A leucine on a surface helix of the target, a flavin reductase family protein from Actinomycetes, offers a greasy foothold beside a stretch of beta strand. A minibinder of 69 residues is modelled against this site.

Target sequence: MPAATCGTSDRPAVDPDRFRTLMRRFATGVTIVTCPGPDGPEGITVNAFTSVSLRPPQVLVCLDRRSRTLPTILTAARFAVNVLGCEQRELATRLADKTRTPDQRLAGICESTLVTGSPVVPDSLAVIDCILAQAWPCGDHMLLVGTVVGGSAERVDQPLLFYDGGFCLSATSLTGALETA

Starting binder: SGLELTPAFFESLANAFKFVGMKKMEERAIKAKKVVEKYGDDPAKYKYLKNIFKGTTLARLIEAKEKEQ

This is the structural model for those sequences.
């Protein structure tokens, strides 16, 4: 007997490989999310970042449940989002690797802070300094909402981009691209 | 600073600590929720909150918030 209605009434979520394929079409910037830890500055590379609210000024980052940085952010109740420039791909790669030891992460890199005491990544295009406002489990990740209480955006350069499963080293200028046509 | 010490904030923290398996911190957040429910805007809450989170970086943030009052 044919199973004429099997599967269609379930409306299952896409599988992880299909989900990754879909998400590879969405270009993002790249950030390092930092916080003060018991053994010094901690940070992790994140591209799951967005603005959320203007009034109050709030942003969202999403961290894997298994991230070693997540417990530290929750305990510190603060973090900074460091928006990376095109020259910072190697740092982004290093801090995305969950297998690295703590003494190789931000040792000797972050020497300043803004308002919250969260470490600042030098040469960032922007630093968005946050107090933790909310933390919500969602699937295999934690959603972290931060209220923005400080910031810096003094350096201008091309952003580091993430697209099609990889870091991109350049962005095409929209003005320049149109002018060369 | 932008820290809001509300029952909702500490409930969110308790759920987050539970999610990451930090049971002692979850229990601290639950106690803190009850303190802010009881005291509201009464500055007496800061004494209890600092004690609940003693030894954590959160205690320092609570102390900084107290000084803003």
């Amino acid at each position: 007997m044919p199973a004429a209605t099997c599967g269609t009434s379930d409306r299952p979520a896409v599988d992880p490989d299909r989900f990754r394929t879909l998400m590879r079409r969405f270009a993002t910037g790249v950030t390092i999310v930092t916080c003060p830890g018991p053994d010094g500055p901690e940070g992790i590379t994140v591209n799951a970042f967005t603005s959320v609210s203007l009034r109050p000024p709030q942003v969202l980052v999403c961290l894997d449940r298994r991230s070693r940085t997540l417990p530290t952010i929750l305990t510190a109740a603060r973090f900074a989002v460091n928006v990376l420039g095109c020259e910072q791909r190697e740092l982004a790669t290093r801090l995305a690797d969950k297998t690295r030891t703590p003494d190789q992460r931000l040792a000797g890199i972050c020497e300043s802070t803004l308002v919250t005491g969260s470490p600042v990544v030098p040469d960032s295009l922007a630093v968005i300094d946050c107090i933790l406002a909310q933390a919500w489990p969602c699937g295999d990740h934690m959603l972290l909402v931060g209220t923005v209480v400080g910031g810096s955006a003094e350096r201008v350069d091309q952003p580091l981009l993430f697209y099609d499963g990889g870091f991109c080293l350049s962005a095409t200028s929209l003005t320049g691209a149109l002018e060369t046509a | 600073s932008g820290l809001e010490l509300t029952p909702a904030f500490f409930e969110s923290l308790a759920n987050a600590f539970k999610f990451v398996g930090m049971k002692k911190m979850e229990e601290r957040a639950i106690k803190a929720k009850k303190v802010v429910e009881k005291y509201g805007d009464d500055p007496a809450k800061y004494k209890y909150l600092k004690n609940i989170f003693k030894g954590t970086t959160l205690a320092r943030l609570i102390e900084a918030k107290e000084k803003e009052q």

All structures here are computed, and so is every verdict on whether binding rises, falls or holds. Each mutant is built from and compared with the reference, the best design so far.

## Mutant 1

Binder Phe17 rests on target Leu74 and Thr75, while binder Leu58 pairs its backbone with that of Thr75. What does Phe17→Tyr + Leu58→Tyr do?

Prediction: Affinity is about the same, and the reference stays. Both tyrosines hydrogen-bond to the target backbone, but binder Thr57 and Leu61 lose contacts, so gains and losses may cancel.

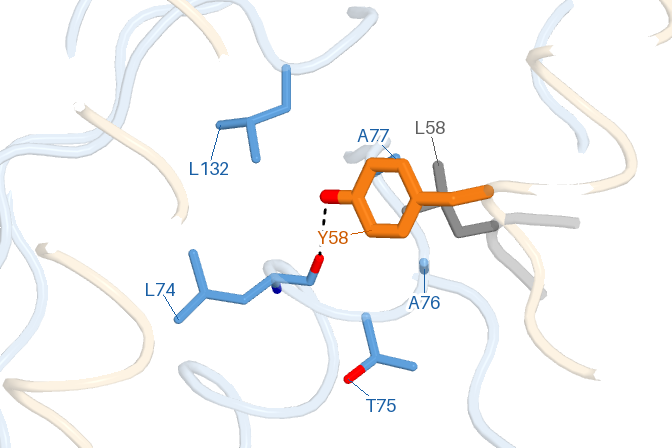
Leu58→Tyr near target Leu74, Thr75 and Ala77, with the old side chain gray, the new one orange and target residues blue. Dashes in these pictures mark polar contacts in a single prediction; only those that persist from model to model count as bonds in the text.

## Mutant 2

Binder Ser12 hydrogen-bonds to the backbone of target Ala135, and Phe17 covers target Leu74 and Thr75. How does Ser12→Trp + Phe17→Lys fare?

Prediction: The pair greatly destabilizes the modelled complex and is dropped. No reliable pose emerges. Tryptophan may crowd the strand and lysine may suit the leucine poorly, but neither effect is isolated.

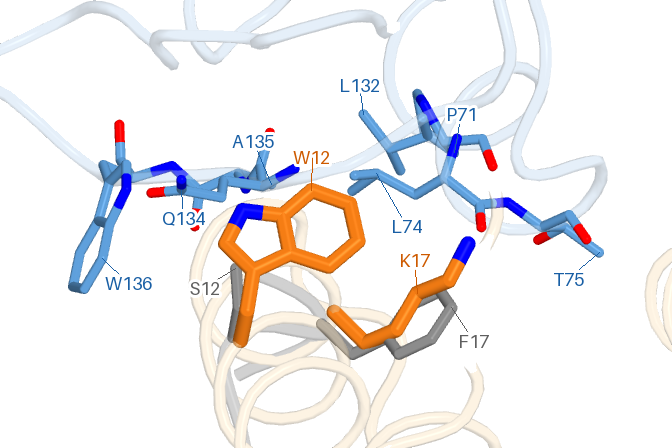
Ser12→Trp + Phe17→Lys laid onto the reference pose, with target Leu74, Thr75 and Ala135.

## Mutant 3

What if Ser12→Asn alone replaces the binder serine that bonds to target Ala135?

Prediction: Affinity is expected to be higher, and this becomes the reference. Asn12 keeps the backbone hydrogen bond and also packs against target Gln134 and Ala135, while binder Thr57 gains a bond to the backbone of target Ala76. The amide probably fills more space while still satisfying the strand.

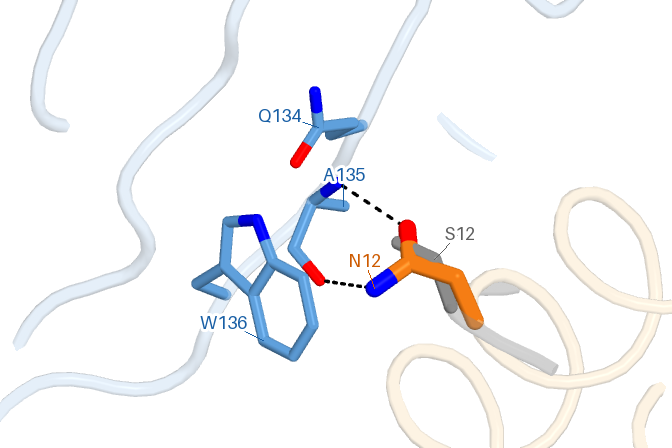
Ser12→Asn beside target Gln134, Ala135 and Trp136.

## Mutant 4

Binder Met22 lies against target Pro71, and binder Met25 grazes target Thr75. What follows from Met22→Asn + Met25→Tyr?

Prediction: The changes are predicted to be harmful and are discarded. Tyr25 packs against Thr75, but Asn22 finds no lasting partner and binder Thr57 loses its bond to target Ala76. Uncovering the proline may contribute.

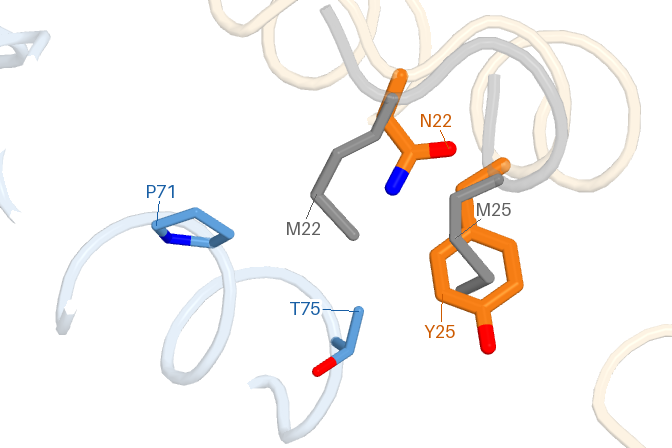
Met22→Asn + Met25→Tyr with target Pro71 and Thr75.

## Mutant 5

Arg60, on the binder's fourth helix, brushes the similarly charged target Arg78. Does Arg60→Leu make a difference?

Prediction: The change is computed to be harmless but brings no clear gain, so Arg60 stays. Leucine also only skims Arg78, suggesting that any repulsion here matters little.

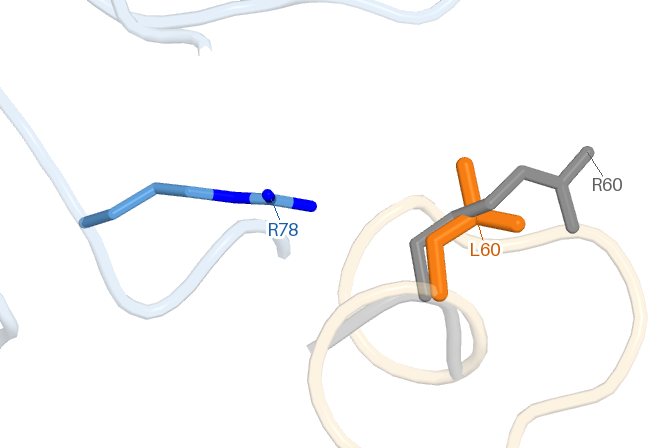
Arg60→Leu next to target Arg78.

## Mutant 6

Binder Phe19 nestles among target Arg65, Pro137, His141 and Met142, its backbone hydrogen-bonded to Arg65. How does the complex respond to Phe19→Val?

Prediction: Modelled affinity is lower, so Phe19 remains. Valine still touches Pro137 and Met142 but loses Arg65 and His141. It seems too short to span this pocket.

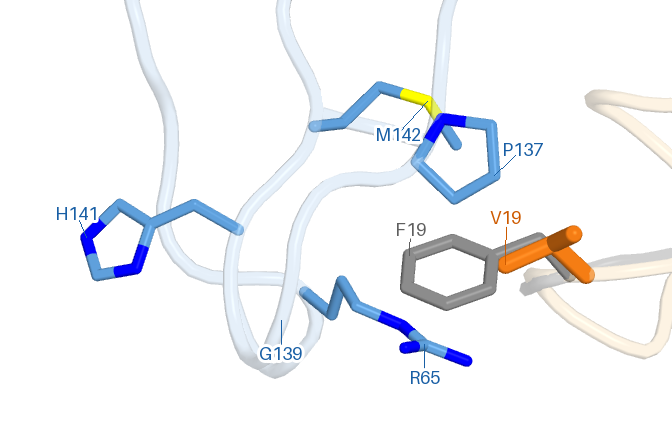
Phe19→Val among target Arg65, Pro137, His141 and Met142.

## Mutant 7

Ser1, at the binder's tip, has no settled contact, and Val20 in its first helix meets target Leu70 and Leu74. What comes of Ser1→Met + Val20→Ile?

Prediction: The pair is predicted to stabilize the complex, and both changes enter the reference. Met1 reaches target Ile131, and Ile20 adds target Pro71 to the leucines. Broader nonpolar packing is the likely reason, though the credit cannot be divided.

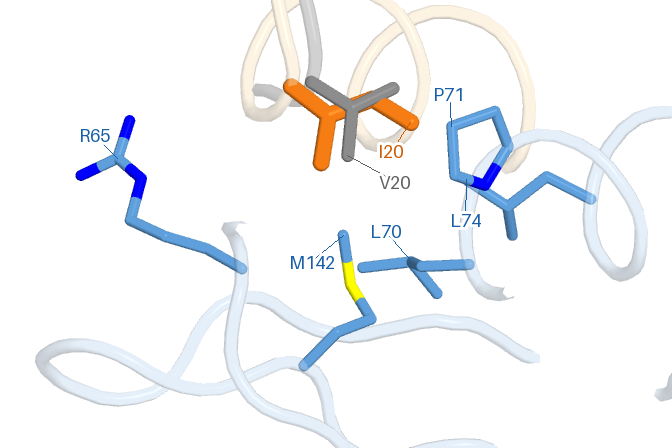
Val20→Ile with target Leu70, Pro71 and Leu74.

## Mutant 8

Phe9, in the binder's first helix, makes only glancing contact with target Ala77, Leu132 and Ala133. Does Phe9→Met matter?

Prediction: Computed affinity falls, and Phe9 is kept. Methionine has no persistent target contact. Such faint contacts hardly explain the result; perhaps the ring supports the binder's own fold.

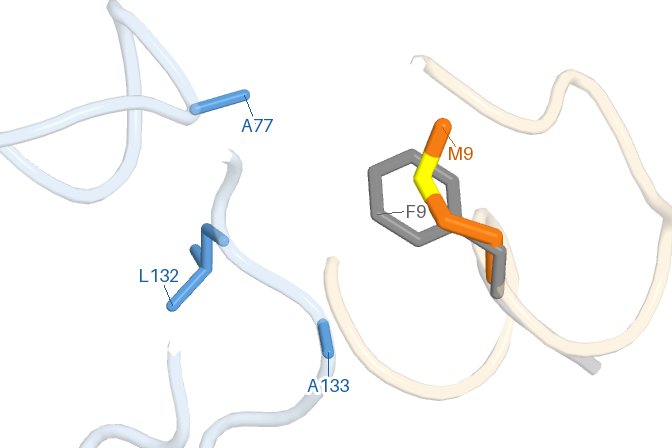
Phe9→Met near target Ala77, Leu132 and Ala133.

## Mutant 9

Binder Leu61 leans from the fourth helix onto target Ala77, Arg78 and Ile131. What is the effect of Leu61→Gln?

Prediction: It is expected to destabilize the complex and is set aside. Glutamine hydrogen-bonds to Arg78 but leaves Ala77 and Ile131, and binder Thr57 loses its backbone bond to Arg78. The new polar contact apparently cannot repay these losses.

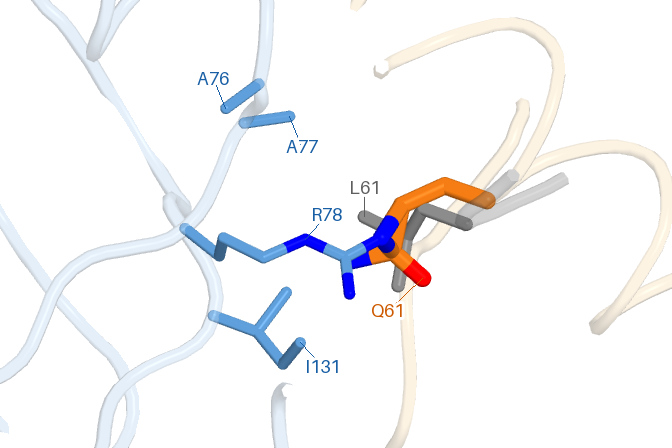
Leu61→Gln with target Ala77, Arg78 and Ile131.

## Mutant 10

Thr56, in a binder loop, sits against target Thr75. What happens with Thr56→Asp?

Prediction: Affinity is lower in the model, so threonine stays. Aspartate scarcely reaches Thr75, and binder Thr57 loses its bond to target Ala76. A carboxylate, which prefers water, probably packs less well here than threonine with its methyl group.

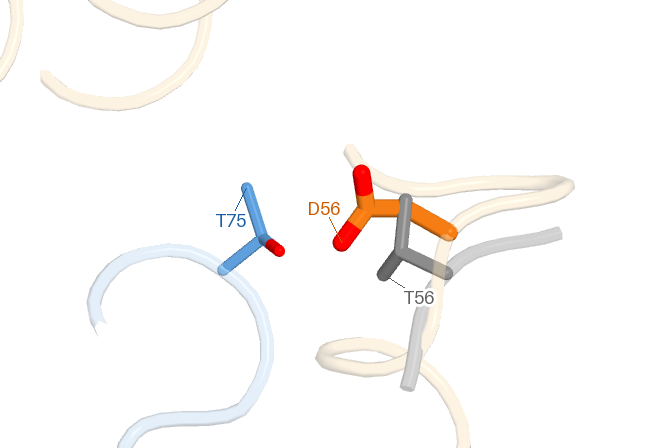
Thr56→Asp beside target Thr75.

## Mutant 11

Binder Leu13 touches target Leu74 from the first helix. What does moving its branch point, with Leu13→Ile, do?

Prediction: Computed affinity is essentially unchanged, and so is the reference. Isoleucine gives up Leu74 and just brushes target Leu132. Other binder residues may cover Leu74 well enough already.

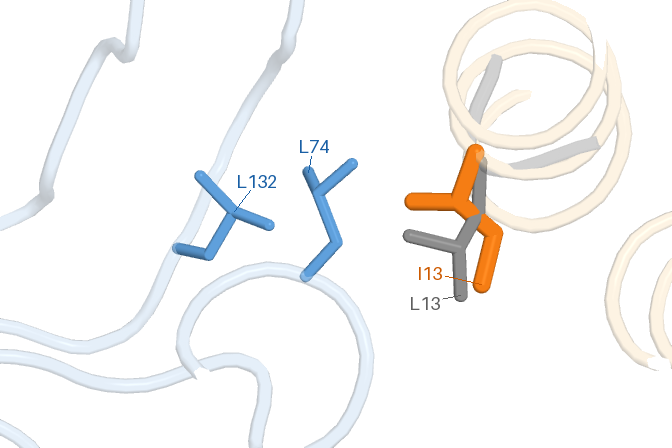
Leu13→Ile with target Leu74 and Leu132.

## Mutant 12

Binder Ala16, one turn along that helix, contacts target Leu74 and Met142. How does Ala16→Gln turn out?

Prediction: It is predicted to be very harmful and is rejected. Glutamine keeps those contacts and bonds to the backbone of target Ala135, but binder Asn12 loses its own bond there, and binder Leu3 leaves target Ile131. The longer side chain likely forces its neighbors out of position.

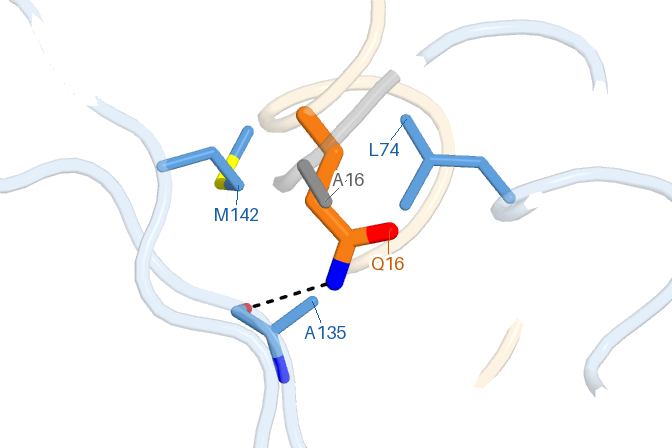
Ala16→Gln among target Leu74, Ala135 and Met142.

## Mutant 13

Binder Phe19 engages target Arg65, Pro137 and Met142, while binder Leu58 bonds backbone to backbone with target Thr75. Where does Phe19→Ser + Leu58→Glu lead?

Prediction: Expected affinity is far lower, and neither change is kept. The binder cannot be placed with confidence. Losing the ring plausibly hurts, as with valine, but the glutamate may share the blame.

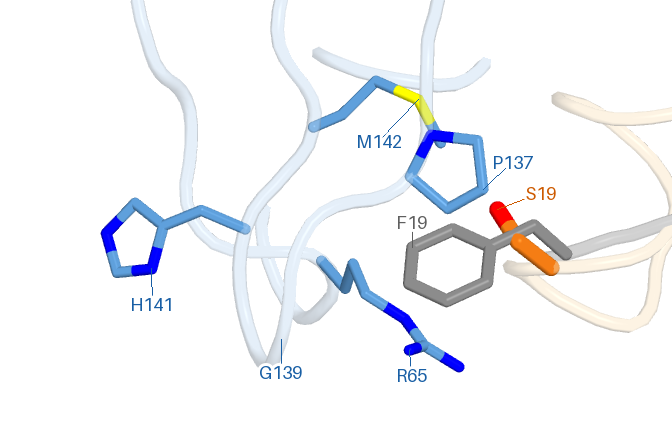
Phe19→Ser with target Arg65, Pro137 and Met142.

## Mutant 14

Leu3, in the binder's opening loop, lies on target Ile131, and Met25 in its second helix now packs against target Thr75. What about Leu3→Arg + Met25→Leu?

Prediction: The pair is computed to destabilize the complex severely, so the reference stands. Leu25 holds on to Thr75, but Arg3 makes no stable contact, and binder Thr56 and Leu61 lose packing. A charge beside Ile131 is the likelier culprit, although it is not tested alone.

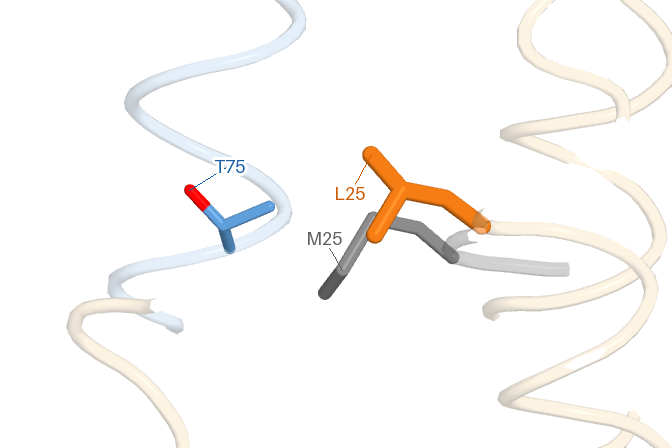
Met25→Leu next to target Thr75.

## Mutant 15

Binder Thr57 packs against target Ala76 and hydrogen-bonds to its backbone, while its own backbone bonds to target Arg78. What does Thr57→Leu bring?

Prediction: The change is predicted to be helpful and joins the reference. Leucine gives up the bond to Ala76, keeps the other contacts and reaches target Pro36. Binder Phe9 and Asn12 also gain packing along the target strand. The added nonpolar contact seems to outweigh the lost bond.

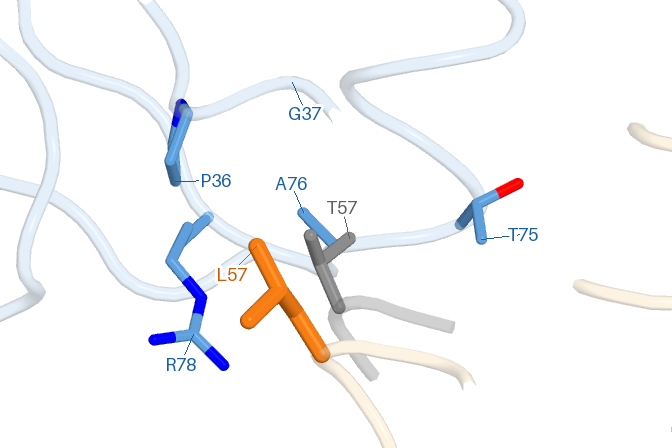
Thr57→Leu with target Pro36, Ala76 and Arg78.

## What the target wants

The best design carries Ser1→Met + Ser12→Asn + Val20→Ile + Thr57→Leu. Its predicted affinity is far higher than that of the start, and its interface is modelled with confidence.

Final binder: MGLELTPAFFENLANAFKFIGMKKMEERAIKAKKVVEKYGDDPAKYKYLKNIFKGTLLARLIEAKEKEQ

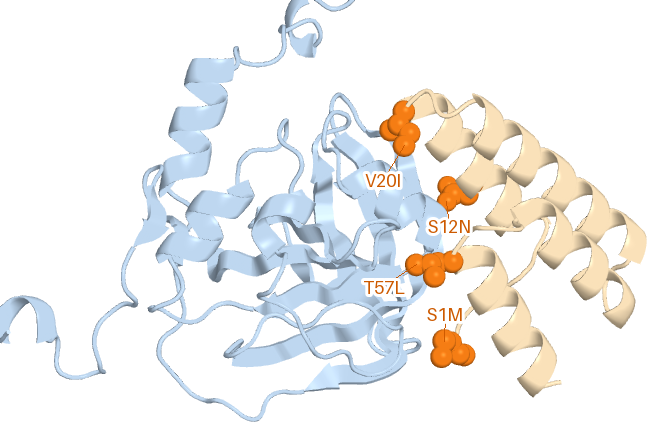
The whole final complex, with the target pale blue, the binder pale orange and side chains that differ from the start as orange spheres.

The predictions favor a largely nonpolar first helix over target Leu70, Pro71, Leu74 and Met142. On the binder, that means a small alanine at 16, aromatic rings at 17 and 19, and isoleucine at 20, with methionine following at 22. Toward the target strand, they favor phenylalanine at 9 and a compact polar asparagine at 12 that bonds to the backbone of target Ala135.

Binder Met1, Leu3 and Leu61 supply hydrophobic cover for target Ile131, though Met1 and Ile20 are supported only as a pair. Binder Thr56 fits against target Thr75, Leu57 extends to target Pro36, and the binder backbone at 57 and 58 bonds to target Arg78 and Thr75. Binder positions 13 and 60 appear more tolerant.

The predictions argue against bulk at 16, a small side chain at 19, a negative charge at 56, and polar replacements for the binder's hydrophobic contacts, even when a new hydrogen bond comes with them.